The target is a PaaI family thioesterase from Alphaproteobacteria.

Target sequence: MELLAKAAAEGRAVDVAALMAAVPYCEFLGLRASLRGEEVVLEMPFDPKLVGNPIIPALHGGVIGSLLETAAIAQAIWSTRAVKIPKPVDFTVDYLRTGRAVTTFAKAKLARQGRRVVNVHAELWQEDEGRPIAALRGHFLLAS

Starting minibinder sequence: MFFLLLFNFGNHLYASVFVTDDDGEGSPSVVKLTDDDRDRHRYRVTVTLEIDGNRVTIRDISAERIR

Predicted complex (target, then binder):
């Protein structure tokens, strides 16, 4: 939080490092972030701690949900220059395919931006960005 | 922030939602999603939150099989 506020107060654009430091799930999930134009792309390298079903093996559904939320929040912060983490109001997560025990990627977009609320869509994929394993749609409150 | 966990217990699929406020304090909730624990189906989980100042609580959580 302090890094985002400091960057904004100094008149600098929020950079990727400040974004990663401000979002708590980034460290736990071992995330890396990059910019693809104005799009924040998150990479979650595989780690055995992320496995929910060791027989298949498959990622935890909660890890999938957390990565989706993180992507949505990261994109919302980046796109709106937020100095505080937007709070979810409602969200819908579609679990479309089993997440395999491999590196996973996430992205999001603002489907709509109001004064106090943004509508964000996020997707996760592994091998094929055109075949996401899960998707999120939600509304987030921008902090005042 | 939220953390959504899907897990099997017995023959049922459950969702657990953990929501934290600005201070990192959480308020977990668990709901039964289905009587069938097959993971061949796609699922849609919908969560509505109530925000009161710094507190965030779960107003509603539901799930359905997609199709």
């Amino acid at each position: 939080m302090e890094l985002l506020a400091k960057a904004a107060a100094e008149g600098r654009a929020v950079d990727v490092a400040a974004l990663m430091a401000a979002v708590p799930y980034c460290e736990f999930l071992g995330l890396r972030a990059s910019l693809r134009g104005e799009e924040v792309v998150l990479e979650m390298p595989f780690d055995p701690k992320l496995v929910g079903n060791p027989i298949i093996p498959a990622l935890h559904g909660g890890v999938i949900g957390s990565l989706l939320e993180t992507a949505a929040i990261a994109q919302a912060i980046w796109s709106t220059r937020a100095v505080k983490i937007p709070k979810p109001v409602d969200f819908t997560v579609d679990y479309l395919r089993t997440g395999r025990a491999v590196t996973t990627f996430a992205k999001a977009k603002l489907a709509r931006q109001g004064r106090r609320v943004v509508n964000v869509h996020a997707e996760l994929w592994q091998e094929d960005e055109g075949r996401p394993i899960a998707a999120l749609r939600g509304h987030f409150l921008l902090a005042s | 922030m939220f953390f959504l966990l899907l897990f099997n217990f017995g023959n049922h699929l459950y969702a657990s939602v953990f929501v934290t406020d600005d201070d990192g304090e959480g308020s977990p909730s668990v709901v039964k999603l289905t009587d069938d624990d097959r993971d061949r189906h796609r699922y849609r989980v919908t969560v509505t939150l109530e925000i009161d100042g710094n507190r965030v609580t779960i107003r509603d959580i539901s799930a359905e099989r997609i199709r």

Every structure here is a computed model of target and binder together, and every outcome is a prediction rather than a measurement.

The first design makes the binder swaps Met1Arg and Thr48Val, and the predicted effect is negative. In the starting binder, Met1 rests against the target's Pro24, Tyr25, Ile73 and Ile85, a largely greasy patch that offers little to a charged arginine, while Thr48 only grazes the target's Val89 and Asp90. The variant cannot be placed reliably, so its contacts are unknown. The starting sequence remains the current lead, the design to which each new set of swaps is applied.

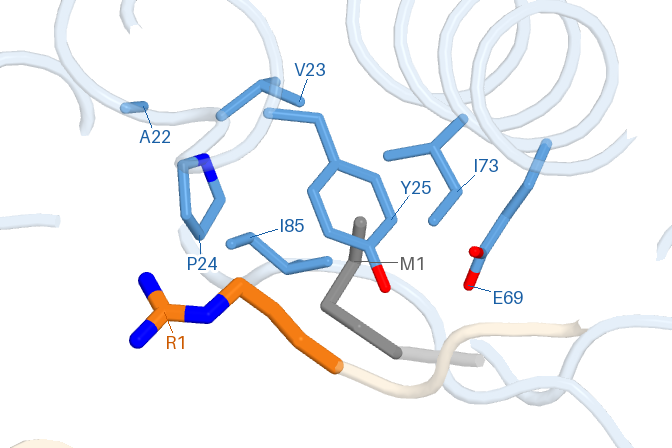
Met1Arg overlaid on the starting pose near target Pro24, Tyr25, Ile73 and Ile85, with the old side chain gray, the new one orange and target residues blue. In every panel, a dashed line is a polar contact in that particular model; the discussion ignores those that don't recur across predictions.

Combining Met1Arg with Asp22Gly and Val47Gly is expected to leave affinity about the same. The glycines remove the side chains that form a salt bridge with the target's Lys87 and lean on its Phe91. With no dependable pose, the contacts cannot explain the neutral result, but it cautions against blaming Arg1 alone for the previous loss. The current lead stays.

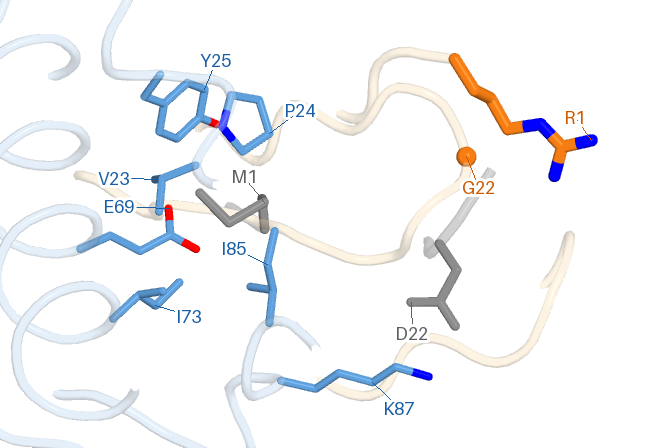
Met1Arg and Asp22Gly overlaid on the starting pose, with target Pro24, Tyr25, Ile85 and Lys87.

Phe2Gly with Val45Ile is expected to reduce affinity. The binder's Phe2 lies against target Glu69, Pro88 and Phe91, and glycine has no side chain to fill that space. Val45, on the binder's fourth strand, makes a backbone hydrogen bond with target Val93. Losing the ring is a plausible cause, though the swaps come together and the variant's placement is uncertain.

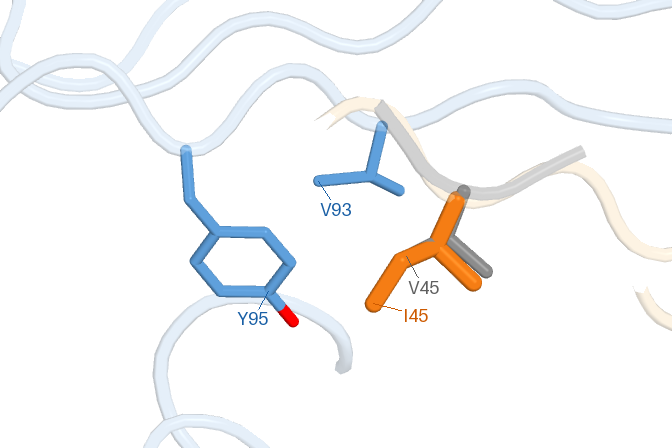
Val45Ile beside target Val93 and Tyr95.

For Leu6Phe and Ile51Lys, the predicted effect is negative. In the current lead, Leu6 touches the target's Tyr95 and Ile51 sits against its Lys87. A lysine at binder position 51 could bring like charges together, and phenylalanine may be too bulky at position 6. Both ideas are inferences from the old contacts, since no trustworthy new pose emerges.

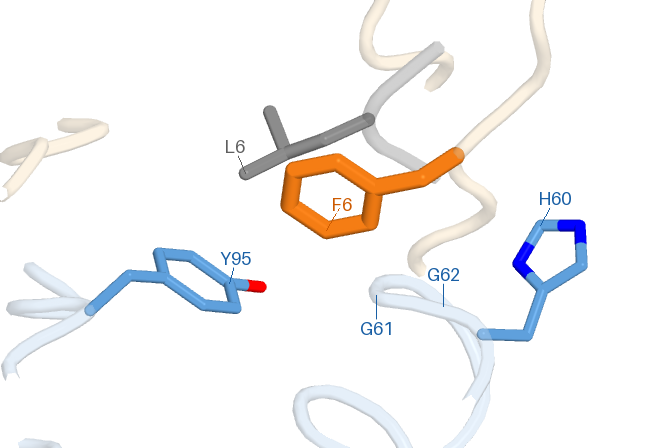
Leu6Phe with target His60, Gly61, Gly62 and Tyr95.

The next design carries Asp22Tyr and Val47Phe, with a roughly neutral predicted effect. The binder adopts a different pose, in which neither new ring keeps a consistent contact with the target. Position 22 gives up its salt bridge to target Lys87, and position 47 loses both its backbone bond and its packing with target Phe91. The tie therefore says little about whether these rings fit the original interface, and neither is kept.

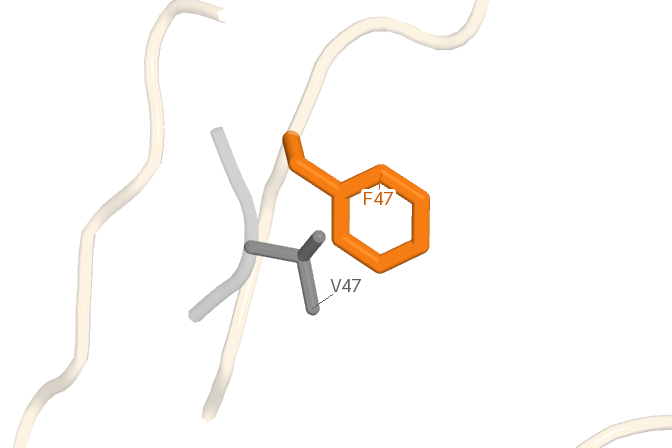
Val47Phe with the old binder overlaid on the new pose, and no target residue near enough to draw.

Together, Phe2Met, Leu4Gln and Leu6Ala are expected to reduce affinity. All lie on the binder's first strand. They remove the ring beside target Phe91, put a polar group where Leu4 skims target Val93 and Tyr95, and shorten another side chain that meets Tyr95. Less hydrophobic packing is a reasonable explanation, but the new complex is too uncertain to confirm it.

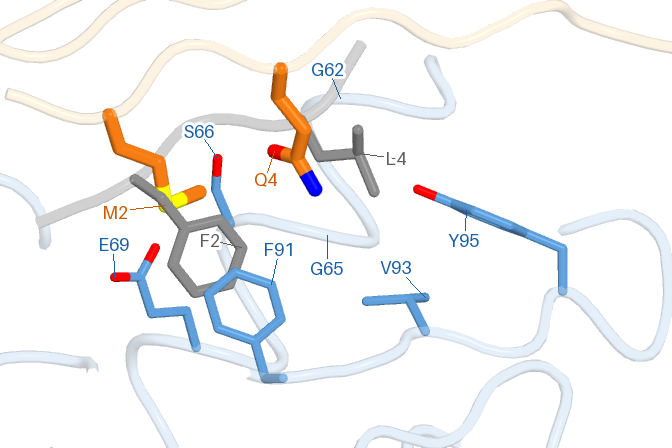
Leu4Gln and Phe2Met near target Gly62, Glu69, Phe91, Val93 and Tyr95.

Leu5Ile, Val47Glu and Leu49Pro have a negative predicted effect. In the current lead, Leu5 contacts target His60 and Gly62, while Val47 and Leu49 pair backbone to backbone with target Phe91 and Val89, extending the target's sheet. Proline lacks the amide hydrogen used in such pairing, and glutamate brings a charge to a hydrophobic contact. Either could disturb the strand, although the variant gives no reliable pose to inspect.

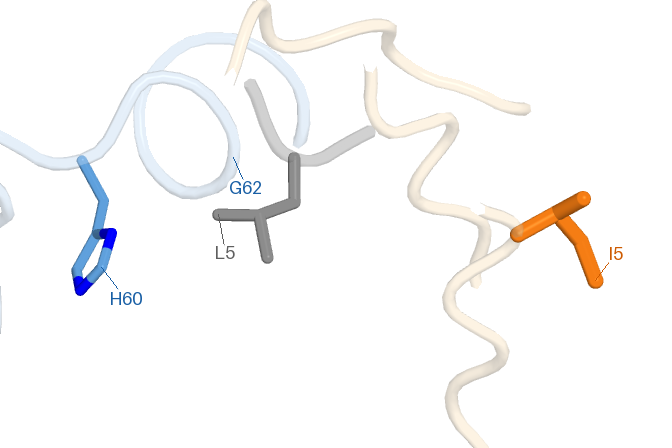
Leu5Ile overlaid on the starting pose, next to target His60 and Gly62.

Leu4Ile with Tyr43Phe is expected to enhance affinity. Where Leu4 only brushed the surface, Ile4 settles against target Val93 and forms a backbone hydrogen bond with target Gly62. Phe43 keeps the backbone bond to target Tyr95 and now packs against that residue too, while the binder's Leu5 eases off Gly62. Isoleucine branches close to the backbone, which suits a strand, but either swap could be responsible for the gain. Both are carried forward in what is now the current lead.

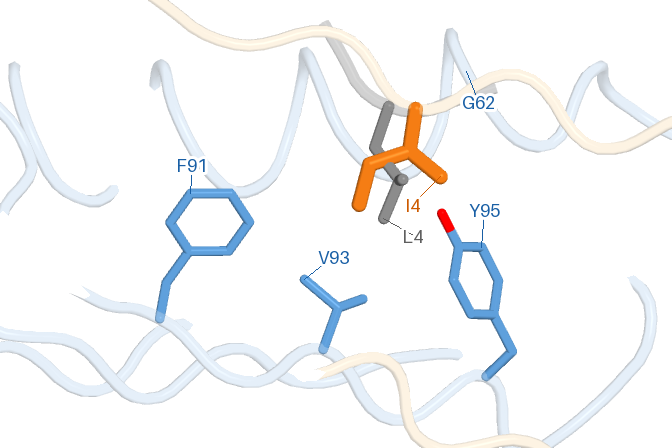
Leu4Ile among target Gly62, Phe91, Val93 and Tyr95.

On that background come Leu6Pro, Glu25Asn and His41Thr, and the predicted effect is strongly positive. His41 made only glancing contact with target Tyr95, whereas the smaller Thr41 lies against the target loop at Arg97 and Thr98. Pro6 retains leucine's contacts with target Gly61 and Tyr95, and binder position 25 has no stable contact before or after.

Nearby binder residues adjust as well. Phe2 reaches target Val93, Ile4 reaches target Tyr95, and Arg42 gains a backbone bond to Tyr95, although Phe2 loses its bond to target Tyr25 and Arg42 its contact with target Leu96. The binder may be seating better along this end of the target strand. No single swap can take the credit, and all three enter the current lead.

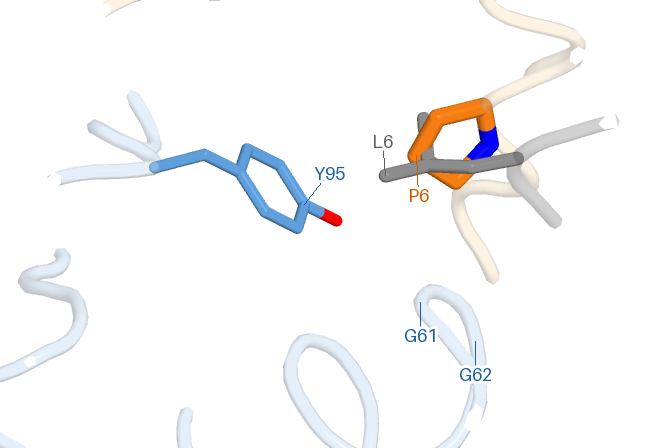
Leu6Pro beside target Gly61, Gly62 and Tyr95.

Val45Gln and Ile66Asn are expected to reduce affinity sharply. Val45 belongs to the paired strand, bonded to target Val93, and Ile66 leans on target Asp94 from a binder loop. Making both polar may weaken the strand and the packing around it, but the variant has no convincing pose in which to check this.

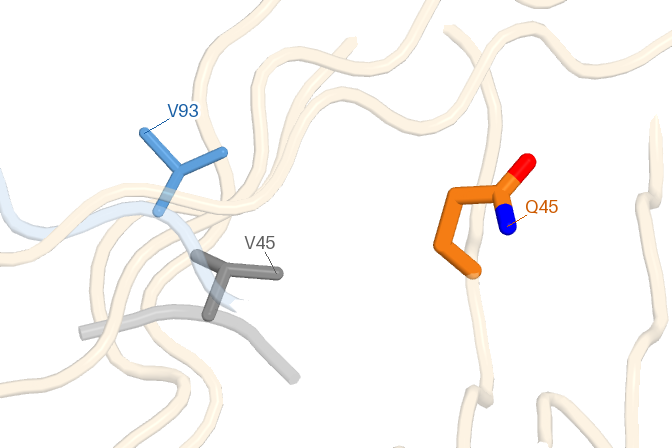
Val45Gln overlaid on the earlier design's pose, beside target Val93.

With Ile4Phe and Leu5Phe, the predicted effect is strongly negative. Phe5 actually makes more contact than leucine did, resting on target His60 and Gly62. Phe4, however, keeps only Tyr95 of isoleucine's target partners, and both it and the binder's Phe2 lose their packing on Val93. This suggests that extra contact at position 5 cannot make up for a poorer fit at position 4.

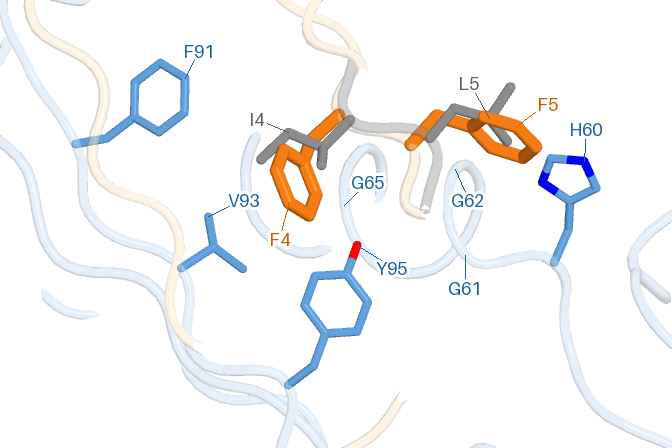
Ile4Phe and Leu5Phe with target His60, Gly62, Val93 and Tyr95.

A design with Phe2Asn, Val45Leu and Ile66His is expected to reduce affinity greatly. Asn2 adds a hydrogen bond to target Glu69 but no longer reaches the target's hydrophobic Val93 and Leu136. His66 likewise trades packing for a hydrogen bond at target Asp94. Leu45 preserves the backbone pairing, and the binder's Thr41 picks up target Leu96. The new hydrogen bonds may be poor payment for lost packing, since polar groups must shed water to form them.

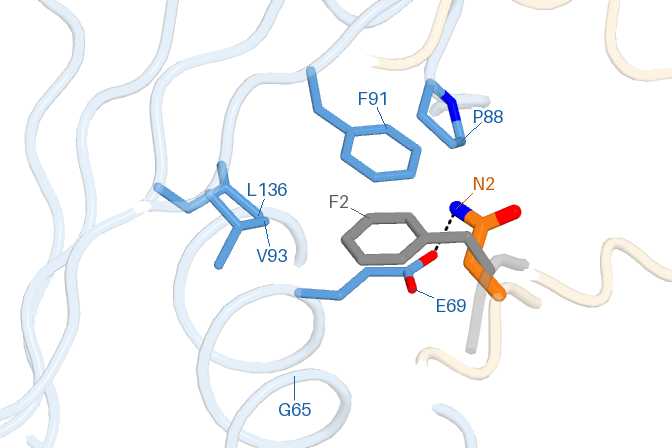
Phe2Asn among target Glu69, Phe91, Val93 and Leu136.

The predicted effect of Phe2Arg with Thr48Ile is negative. Arg2 forms a salt bridge with target Glu69, but gives up the backbone bond to it and the contacts with target Val93 and Leu136. The binder's Met1 also slips off target Pro24 and Glu69, and its Pro6 off Tyr95. Ile48 remains as peripheral as threonine was. Pairing charges seems insufficient to replace what the ring provides.

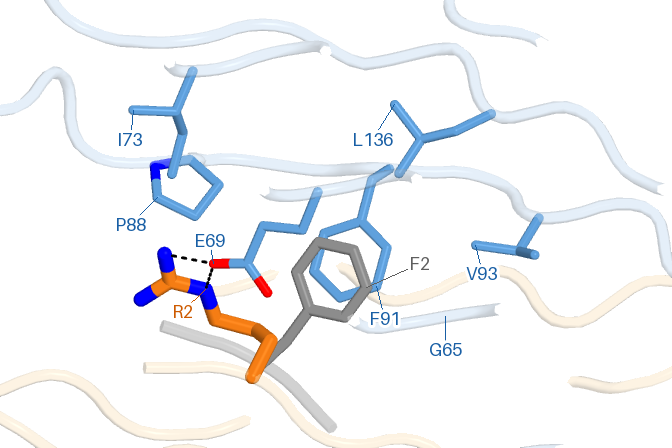
Phe2Arg with target Glu69, Pro88, Phe91, Val93 and Leu136.

Phe2Ile, Phe3Trp and Asp22Leu together have a strongly negative predicted effect. Ile2 still meets target Glu69 and Phe91 and adds a backbone bond to Ser66, but falls short of Val93 and Leu136. Trp3 touches the same target residues as before, His60 and Gly62. Leu22 exchanges the salt bridge with target Lys87 for contact with Pro24 and Ile85, while the binder's Met1 loses Pro24 and Glu69. The missing ring and salt bridge are both plausible causes.

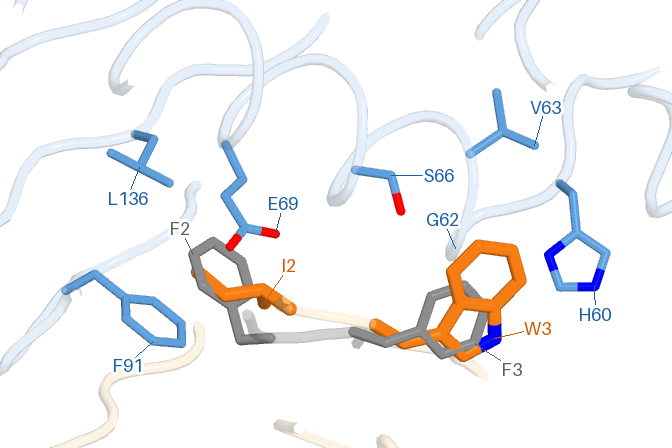
Phe2Ile and Phe3Trp near target His60, Gly62, Ser66, Glu69 and Phe91.

Next, Asp22Leu joins Phe43Tyr and Leu49Ile, a combination expected to reduce affinity substantially. It removes the charge that pairs with target Lys87, restores the hydroxyl at binder position 43, and reshapes a leucine that fits against target Pro88, Val89 and Phe91. Any of these could matter, and the variant's position is too poorly defined to tell them apart.

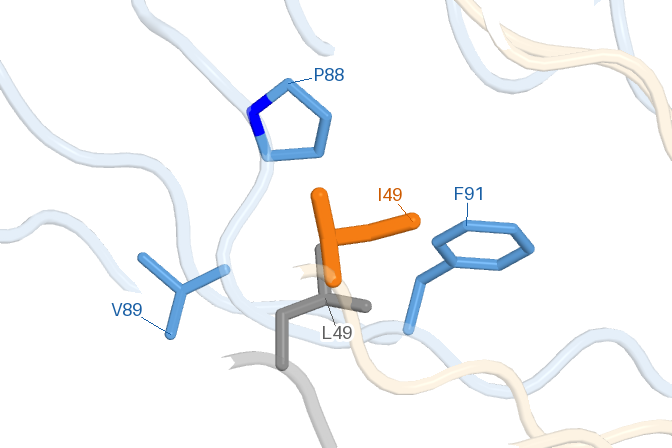
Leu49Ile beside target Pro88, Val89 and Phe91.

For Met1Arg, Phe2Tyr and Ile4Leu, the predicted effect is strongly negative. Arg1 holds on to target Pro24 but loses Tyr25 and Glu69. Tyr2 hydrogen bonds to target Glu69 without reaching Val93 or Leu136, and Leu4 once again merely skims the surface. The salt bridge from binder Asp22 to target Lys87 also disappears. Although two of these swaps look conservative, the combination appears to loosen the first strand.

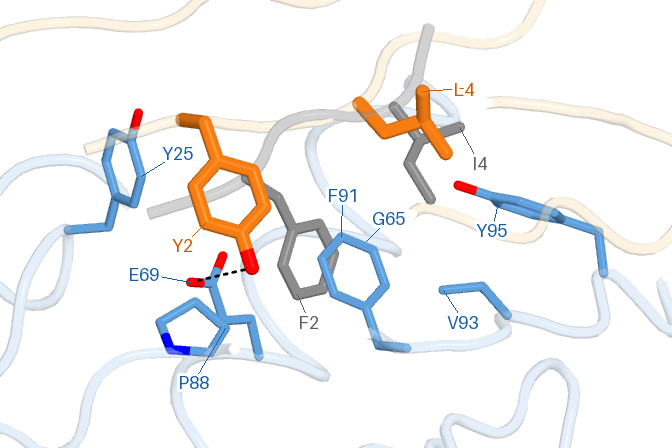
Phe2Tyr and Ile4Leu with target Glu69, Phe91, Val93 and Tyr95.

Gly26Val, Thr46Gln and Ile58Val are expected to enhance affinity. The contacts do not explain why. Binder positions 26 and 58 have no lasting contact with the target, Gln46 drops threonine's hydrogen bond to target Thr92, and Phe2 loses its packing on target Val93. Valine favors strands much more than glycine does, so a steadier binder fold is one possibility. This design becomes the current lead.

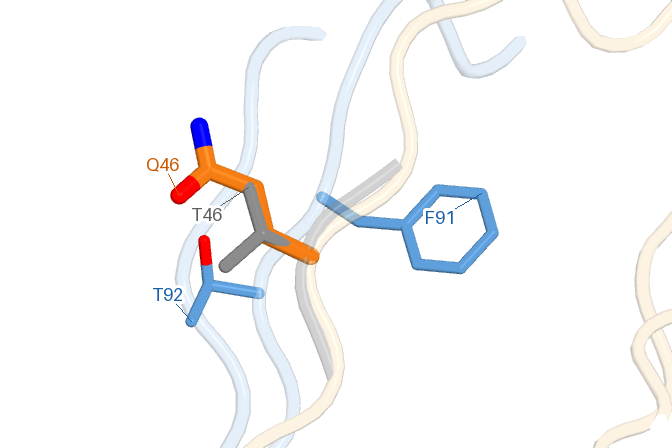
Thr46Gln beside target Phe91 and Thr92.

Met1His with Ile66His has a negative predicted effect. His1 touches and hydrogen bonds to target Tyr25, but lacks methionine's contacts with Pro24 and Glu69. His66 stays against target Asp94 and adds a hydrogen bond to it. The narrower contact at position 1 may outweigh these polar gains, though neither swap is tested alone.

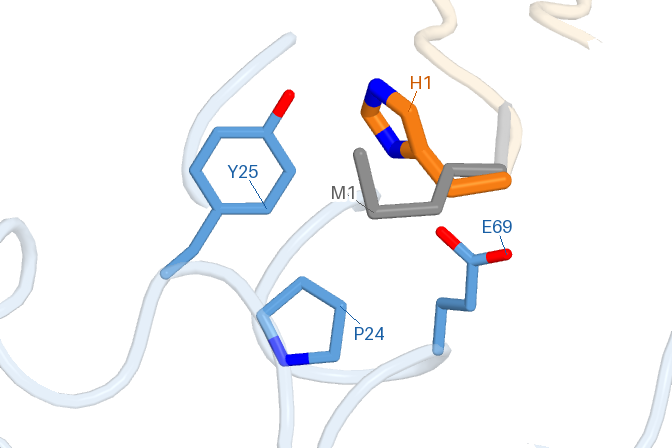
Met1His with target Pro24, Tyr25 and Glu69.

The best design overall therefore carries Leu4Ile, Leu6Pro, Glu25Asn, Gly26Val, His41Thr, Tyr43Phe, Thr46Gln and Ile58Val. Its interface is modeled with confidence, and the predicted effect relative to the start is strongly positive.

Final sequence: MFFILPFNFGNHLYASVFVTDDDGNVSPSVVKLTDDDRDRTRFRVQVTLEIDGNRVTVRDISAERIR

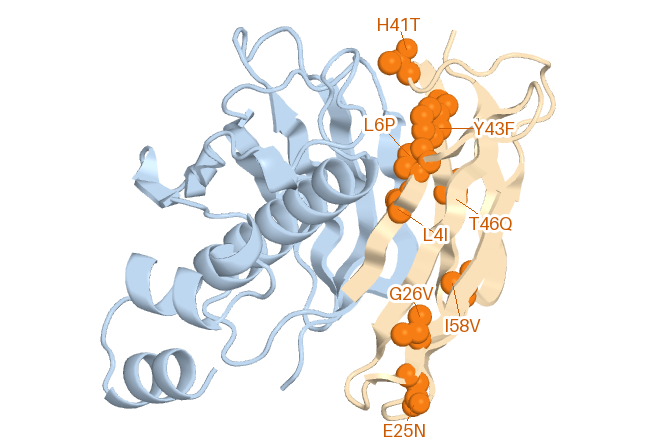
The whole final complex, with the target pale blue, the binder pale orange and side chains that differ from the start as orange spheres.

The predictions favor a binder that extends this target's sheet, with binder residues 42, 43, 45, 47 and 49 making backbone bonds along target Tyr95, Val93, Phe91 and Val89. The preferred side chains are mostly hydrophobic: phenylalanine at 43, valine at 45 and 47, and leucine at 49. On the first strand, the models favor a flexible Met1 against target Pro24 and Tyr25, a Phe2 ring against Glu69, Phe91 and Leu136, a branched Ile4 against Val93 and Tyr95, and a compact Pro6 against Gly61 and Tyr95. From the binder's loops, an acidic Asp22 pairs with target Lys87, a small Thr41 meets Arg97 and Thr98, and a nonpolar Ile66 rests on Asp94, which also forms a salt bridge with binder Arg44.

Because the swaps always come in groups, these preferences are patterns rather than isolated effects. The clearest is to keep Phe2, since every design that replaces it is expected to reduce affinity. The predictions also discourage a bulky ring at binder position 4, polar residues at 45 or 66, proline at 49, and giving up hydrophobic packing to gain a hydrogen bond or salt bridge.